# Sequence variants of a minibinder against a GYF domain-containing protein

The target is a GYF domain-containing protein from Trypanosomatidae.

Target sequence: MKRARSPSADSTVSASAPSAASLSSTAVFDRSPSSSSSLSAVEENEEPTARPLLSILEPVLAQLKEGELFADALRRYSKENAAAFEALAQLHQEAMAQHEFVMMRMTREAILLRALEEARRTSTTLPHVWMMRWKAKPTVQHGPFTDDAIQQWGRDGYFGKKEAELRDINGVGKSWRPALSVAHGPCVA

Starting binder sequence: SLSPAELALRERYADGPFRVYRMRFRGYTTEIRVPHEEPPAIIYSLDGEEVTEEEYRRRLRAR

Modelled complex:
Amino acid sequence: MKRARSPSADSTVSASAPSAASLSSTAVFDRSPSSSSSLSAVEENEEPTARPLLSILEPVLAQLKEGELFADALRRYSKENAAAFEALAQLHQEAMAQHEFVMMRMTREAILLRALEEARRTSTTLPHVWMMRWKAKPTVQHGPFTDDAIQQWGRDGYFGKKEAELRDINGVGKSWRPALSVAHGPCVA
Amino acid sequence: SLSPAELALRERYADGPFRVYRMRFRGYTTEIRVPHEEPPAIIYSLDGEEVTEEEYRRRLRAR
């Protein structure tokens, strides 16, 4: 029995932010900004190929906090995370220029209503975006986290030793559910 | 020149009072300047000319 039954999930309980930060923050933001190096002699981004509005709004919803204005999220990222700022600013530009959708003064919830309408119109579903809390400290909420991050943490065993609850802030009802009812546990080798 | 609020923000942030996003779009060099703190508003520019948000949107609309 040489498999990793490492229970290090306990040590992450007191500092859950480190494991969450290592997964959620880098996955979303690292994708967008490399394009500046693709322009050999140019210091500005090229116009991106047009894409559906919903594909623009989904990553916006993954980055805004509940009740936050889009402009407030831009200001938050402008201070401390240049890559996240550029990604969010590009999404704003694409929405406005390609779809005539101006979200600068909209709350996350107003943007979500539009995204739900677009999902219904195109017969698709909106990806989940999760808030998380530990049942031992229910007054402290963590997130938002993408569904991919939550599922990966489930596979890594983070929900197996300490009871976590998840709430889908893209969903109707917005009730807390046990994390194990949402995310798969680790695979057995 | 910078307003008193903008001067205070410049002292506080190494990149000055604004973070800037620049993109080439529909023949324009478009620019969005986002202040780190309120009260300065977000500034939109086309080819170096500051414009209102409505004019920015109008000029970038597909024709």

All structures and outcomes described here are computed, not measured, and real binding may differ.

(1) The mutant with binder edits p.Met23Glu, p.Phe25Arg and p.Pro35Tyr is a much poorer predicted binder than the starting parent sequence. No reliable complex emerges. In the parent sequence, Met23 and Phe25 of strand 1 both lie against target Glu47, so a glutamate at 23 may be repelled, although no edit is isolated.

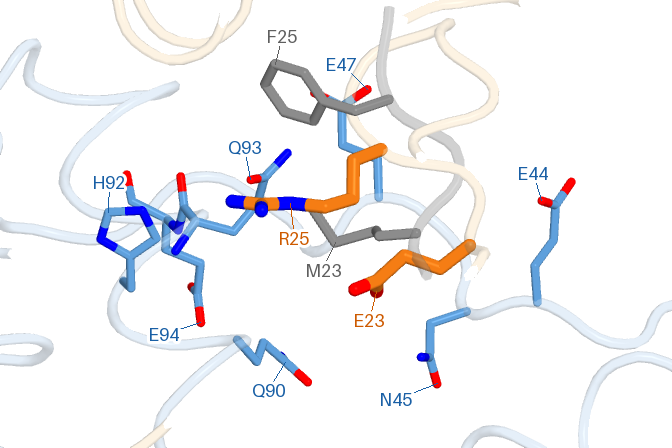
Edits p.Met23Glu and p.Phe25Arg are overlaid on the parent pose near target Asn45, Glu47 and Gln93, with old side chains gray, new ones orange and target residues blue. Dashes in these pictures mark polar contacts in a single prediction; the text follows the consensus of the predictions, so the two can differ.

(2) Combining p.Met23Arg, p.His36Phe and p.Glu37Asp gives a much better predicted binder, which becomes the parent sequence. The binder shifts, and its Arg23 hydrogen-bonds to target Gln90. Binder loop residue 37, formerly peripheral, gains a salt bridge to target Lys79 and a backbone hydrogen bond to target Arg75. These gains may outweigh the hydrogen bonds lost to target Ser78 and Asn45.

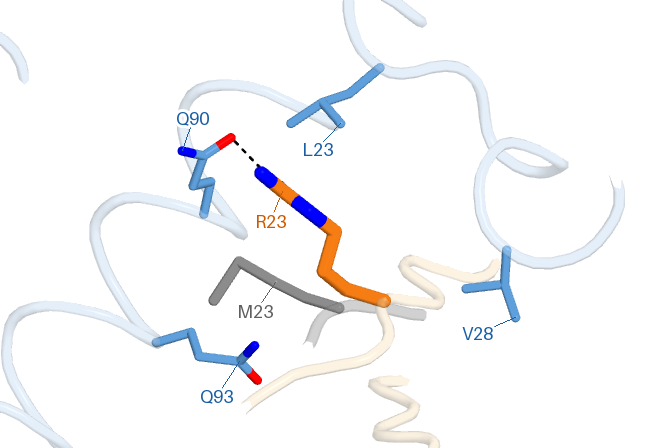
Edit p.Met23Arg is shown near target Gln90 and Gln93, with the old binder overlaid on the new pose.

(3) With p.Arg23Glu and p.Glu38Pro, the mutant is a much poorer predicted binder and cannot be placed reliably. The edits reverse the charge of the side chain bonded to target Gln90 and remove an acid lying against target Arg75. Either could contribute.

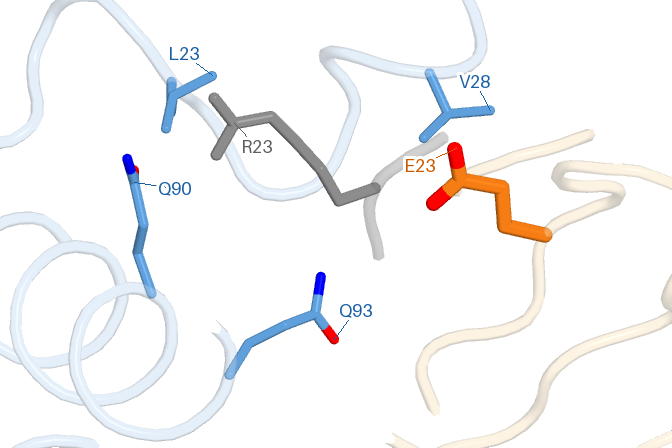
Edit p.Arg23Glu is overlaid on the parent pose near target Gln90 and Gln93.

(4) Edits p.Tyr21Trp, p.Glu38Arg and p.Ala41Arg yield a poorer predicted binder. On strand 1, binder Trp21 keeps the tyrosine's contacts and adds a hydrogen bond to target Glu86. However, the pose shifts, and binder Pro35 and Asp37 lose their backbone bonds to target Arg75, which the new loop arginines may repel.

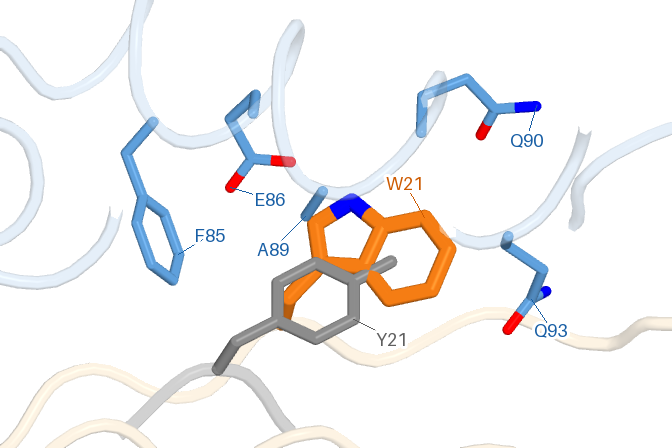
Edit p.Tyr21Trp is shown with target Phe85, Glu86, Ala89, Gln90 and Gln93.

(5) The p.Tyr21Phe and p.Arg23Phe mutant is a much poorer predicted binder, with no dependable binding mode. Binder position 21 loses only a hydroxyl, whereas 23 loses its charge and its ability to hydrogen-bond to target Gln90, making it the likelier cause.

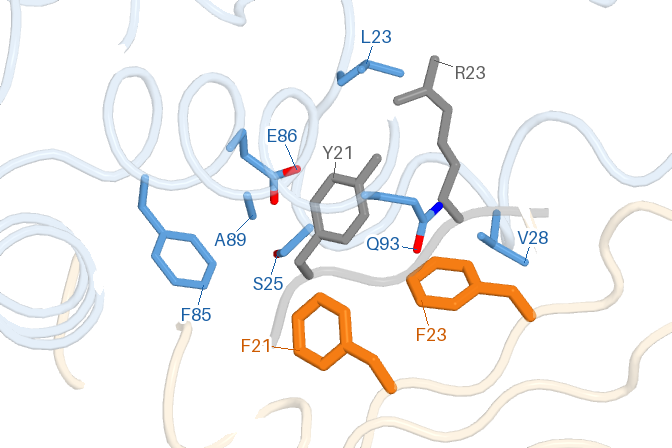
Edits p.Tyr21Phe and p.Arg23Phe are overlaid on the parent pose near target Phe85, Glu86 and Gln93.

(6) Pairing p.Tyr21Phe with p.Arg61Lys produces a better predicted binder, and both edits are carried forward. Binder Phe21 covers the same helical patch as tyrosine (target Phe85, Glu86, Ala89, Gln90 and Gln93), and Lys61 in binder helix 2 keeps the salt bridge to target Glu100. The contacts do not explain the gain, but the result further implicates p.Arg23Phe in mutant 5.

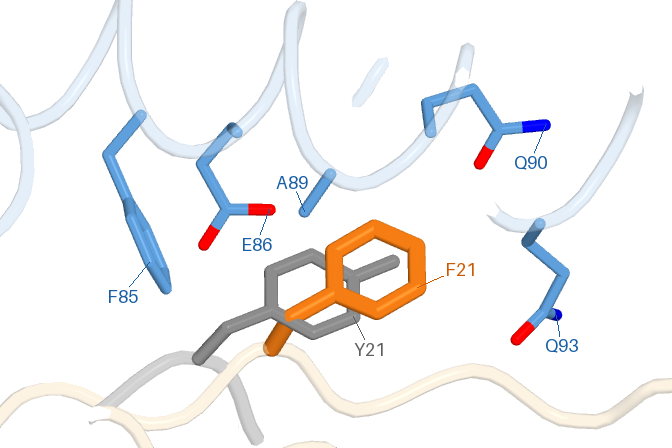
Edit p.Tyr21Phe is shown with target Phe85, Glu86, Ala89, Gln90 and Gln93.

(7) Together, p.Arg12Lys, p.Phe25Tyr and p.Lys61Tyr make a much poorer predicted binder. Binder position 12 has no lasting contact either way, and the ring at 25 still meets target Glu47 and Ala97. Binder Tyr61 touches target Glu100 but cannot form the salt bridge, a plausible source of the decline.

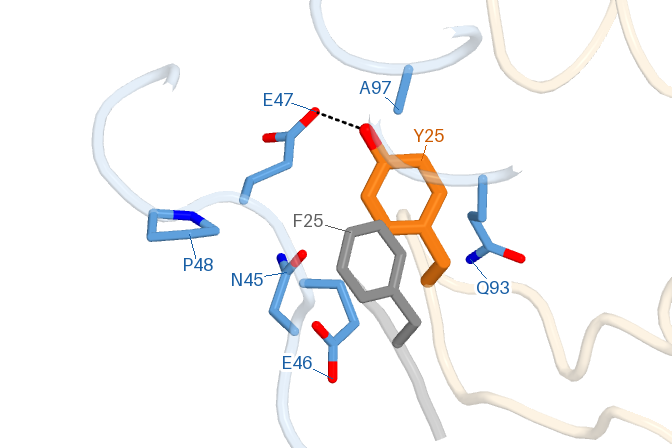
Edit p.Phe25Tyr is shown with target Glu47, Gln93 and Ala97.

(8) The mutant carrying p.Phe36His, p.Arg57Gln and p.Lys61Arg is a better predicted binder and becomes the parent sequence. In a shifted pose, the binder's restored His36 hydrogen-bonds to target Ser78. Binder position 57 trades a salt bridge with target Glu100 for a hydrogen bond to the backbone of target Met96. Binder Arg61 keeps its own bridge to that glutamate and also bonds to the backbone of target Ala97. All three edits may help.

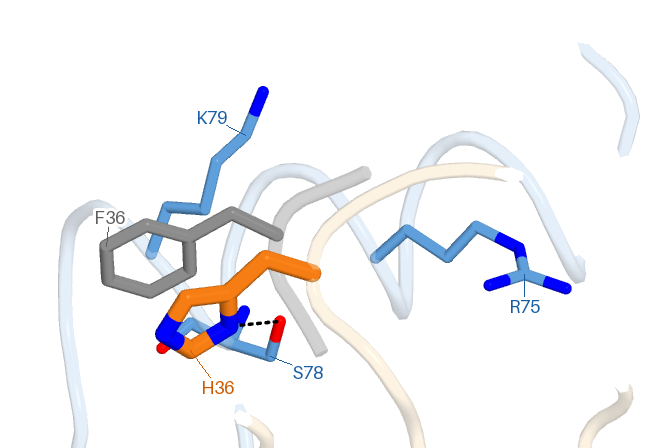
Edit p.Phe36His is shown with target Arg75, Ser78 and Lys79.

(9) Introducing p.Val20Arg and p.Ile42Val results in a much poorer predicted binder. Binder position 20 stays marginal to the interface, while the shorter loop side chain at 42 retains target Met104 but no longer reaches target Ala71. Binder Gln57 and Arg61 also lose their hydrogen bonds to the target backbone, suggesting that the disturbance spreads to helix 2.

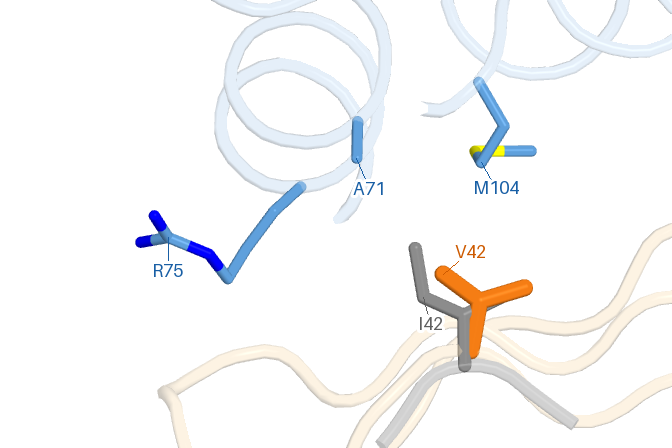
Edit p.Ile42Val is shown with target Ala71, Arg75 and Met104.

(10) With p.Arg19Gln, p.Phe25Tyr and p.Glu38His, the mutant is a comparable predicted binder, and the parent sequence is retained. The pose shifts, and binder Tyr25 hydrogen-bonds to target Glu47 and Gln98. Meanwhile, binder position 19 loses its bond to the backbone of target Ser78, and binder His38 only grazes target Arg75. Gains and losses may cancel.

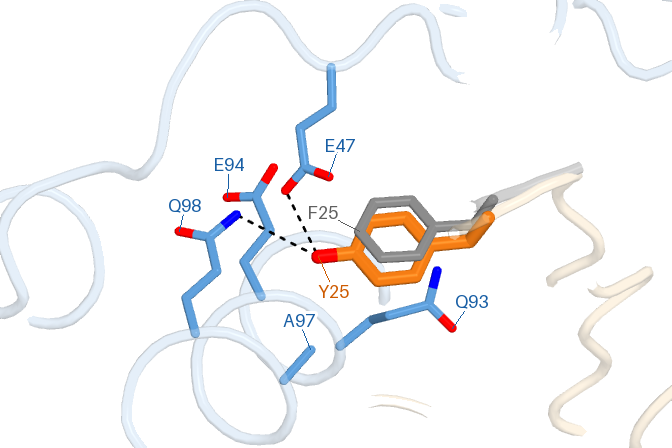
Edit p.Phe25Tyr is shown near target Glu47, Ala97 and Gln98, with the old binder overlaid on the new pose.

(11) Edits p.Arg23Lys, p.Tyr44Leu and p.Glu53Arg give a much poorer predicted binder that lacks a well-defined placement. In the parent sequence, binder Arg23 now forms a salt bridge with target Glu86, and lysine may not reproduce its geometry. Leucine on strand 3 cannot keep the hydrogen bond to target His92, and the charge beside target Val102 is reversed. These effects cannot be separated.

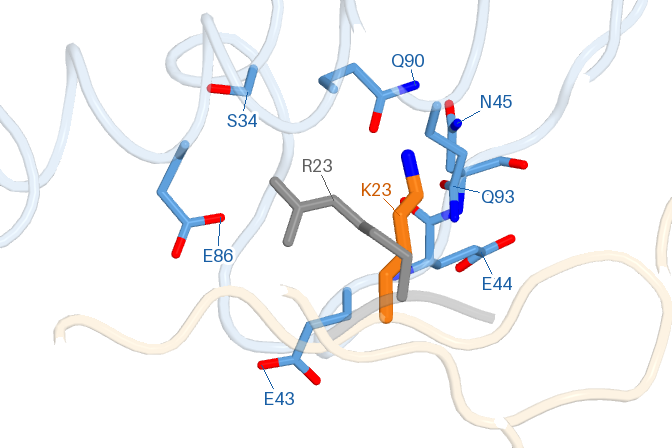
Edit p.Arg23Lys is overlaid on the parent pose near target Glu43, Glu86 and Gln90.

(12) The p.Phe21Asp, p.Arg23Glu and p.Phe25Ala mutant is a much poorer predicted binder, for which no credible complex is modelled. Binder strand 1 loses both interface rings and gains acids near target Glu43 and Glu86, probably combining lost packing with charge repulsion.

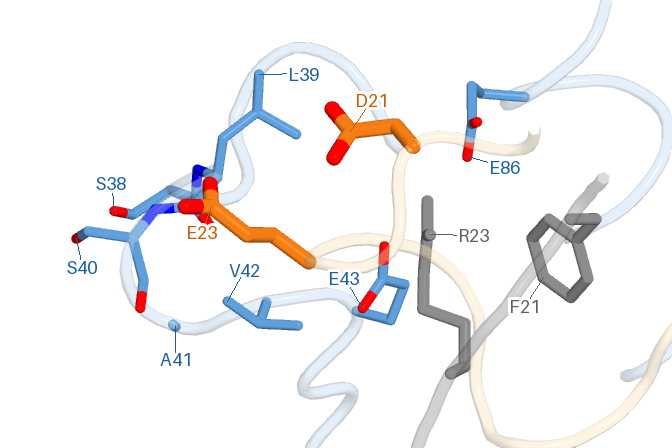
Edits p.Phe21Asp and p.Arg23Glu are overlaid on the parent pose near target Glu43 and Glu86.

(13) Combining p.Phe25Leu, p.His36Glu and p.Glu38Pro makes a much poorer predicted binder. Binder Leu25 no longer reaches target Ala97, position 36 loses target Ser78, and the proline makes no consistent contact. As the binder shifts, its Pro35 and Asp37 lose their backbone bonds to target Arg75, so loop disengagement may explain much of the decline.

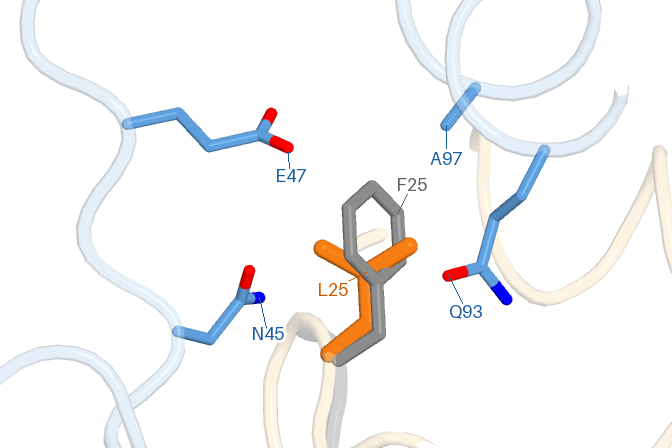
Edit p.Phe25Leu is shown with target Asn45, Glu47, Gln93 and Ala97.

(14) Carrying p.Arg12Gln, p.Arg22Pro and p.Phe25Tyr, this mutant is a much poorer predicted binder with an unresolved binding mode. Both binder arginines make little target contact, and Tyr25 still allows a complex in mutants 7 and 10. Proline is thus the likeliest cause, since it lacks a backbone NH and could distort strand 1.

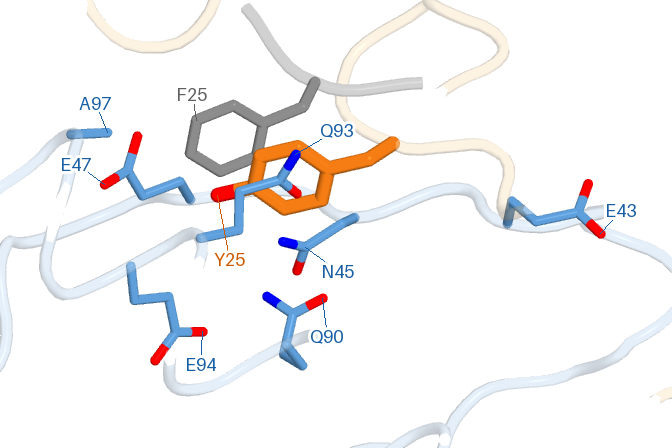
Edit p.Phe25Tyr is overlaid on the parent pose near target Glu47, Gln93 and Ala97.

(15) From p.Arg23Tyr, p.Phe25Ala and p.Asp37Gly comes a much poorer predicted binder, whose position on the target is uncertain. The edits remove the charges paired with target Glu86 and Lys79, along with the ring against target Glu47, Gln93 and Ala97. Any of these losses could matter.

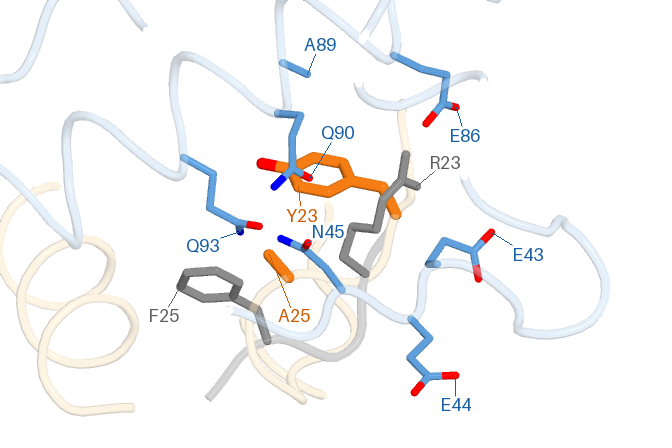
Edits p.Arg23Tyr and p.Phe25Ala are overlaid on the parent pose near target Glu43, Glu86 and Gln93.

(16) The p.Glu53Met and p.Arg61Tyr mutant is a poorer predicted binder. In binder helix 2, Met53 adds contact with target Met104, and the tyrosine lies along target Ala97 to Glu100. This broader packing apparently does not replace the arginine's salt bridge and hydrogen bond, consistent with mutant 7.

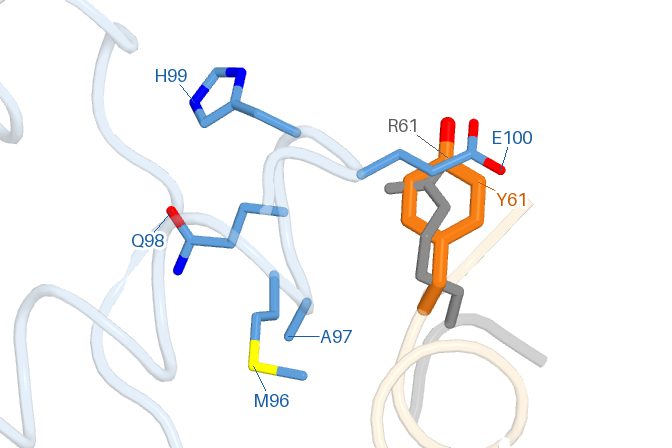
Edit p.Arg61Tyr is shown with target Met96 through Glu100.

(17) Edits p.Arg23Tyr and p.Val34Ala produce a much poorer predicted binder with no trustworthy docking. Tyrosine cannot form the salt bridge to target Glu86, and alanine on strand 2 probably underfills the space against target Leu74, Arg75 and Phe85. Neither edit is tested alone.

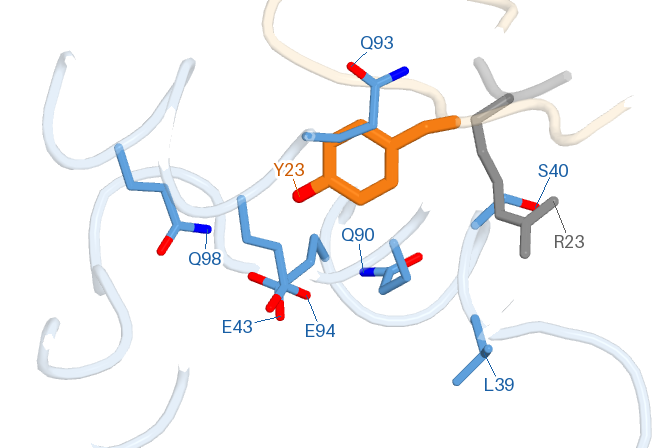
Edit p.Arg23Tyr is shown with target Glu43, Gln90 and Gln93.

Mutant 8 ranks highest overall and is a much better predicted binder than the start, with a confidently modelled interface. Its net edits are p.Tyr21Phe, p.Met23Arg, p.Glu37Asp and p.Arg57Gln.

Final binder sequence: SLSPAELALRERYADGPFRVFRRRFRGYTTEIRVPHDEPPAIIYSLDGEEVTEEEYQRRLRAR

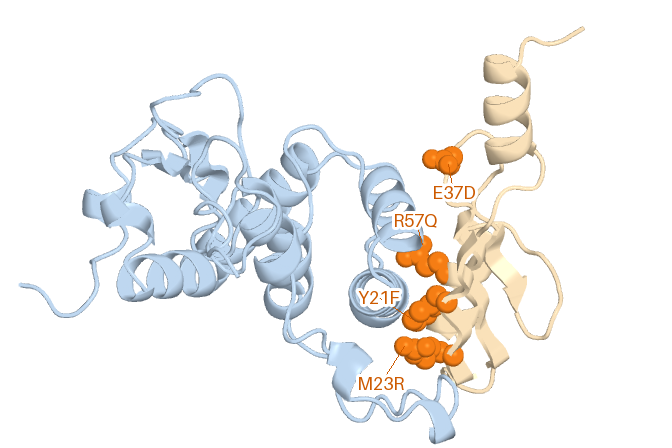
The final complex is shown with the target pale blue, the binder pale orange and side chains that differ from the start as orange spheres.

The predictions favor a binder whose strand 1 presents aromatic and basic side chains to a partly acidic surface. Binder Phe21 covers the helix around target Phe85 and Ala89, a ring at 25 reaches target Ala97, and binder Arg23 pairs with target Glu86. Every mutant replacing that arginine, even with lysine, loses a reliable pose, although each also carries other edits.

On binder strand 2 and the following loop, the favored residues are Val34 and Ile42 for hydrophobic packing, His36 for a hydrogen bond to target Ser78, and Asp37 for a salt bridge to target Lys79, with the backbone bonded to target Arg75. On binder helix 2, Gln57 and Arg61 supply hydrogen bonds to the target backbone, and a positive charge at 61 complements target Glu100.

Because edits come in groups, the cautions are inferences. The predictions disfavor acids at binder positions 21 and 23, proline at 22 or 38, smaller side chains at 25, 34 and 42, added arginines near target Arg75, and tyrosine in place of the charge at binder position 61.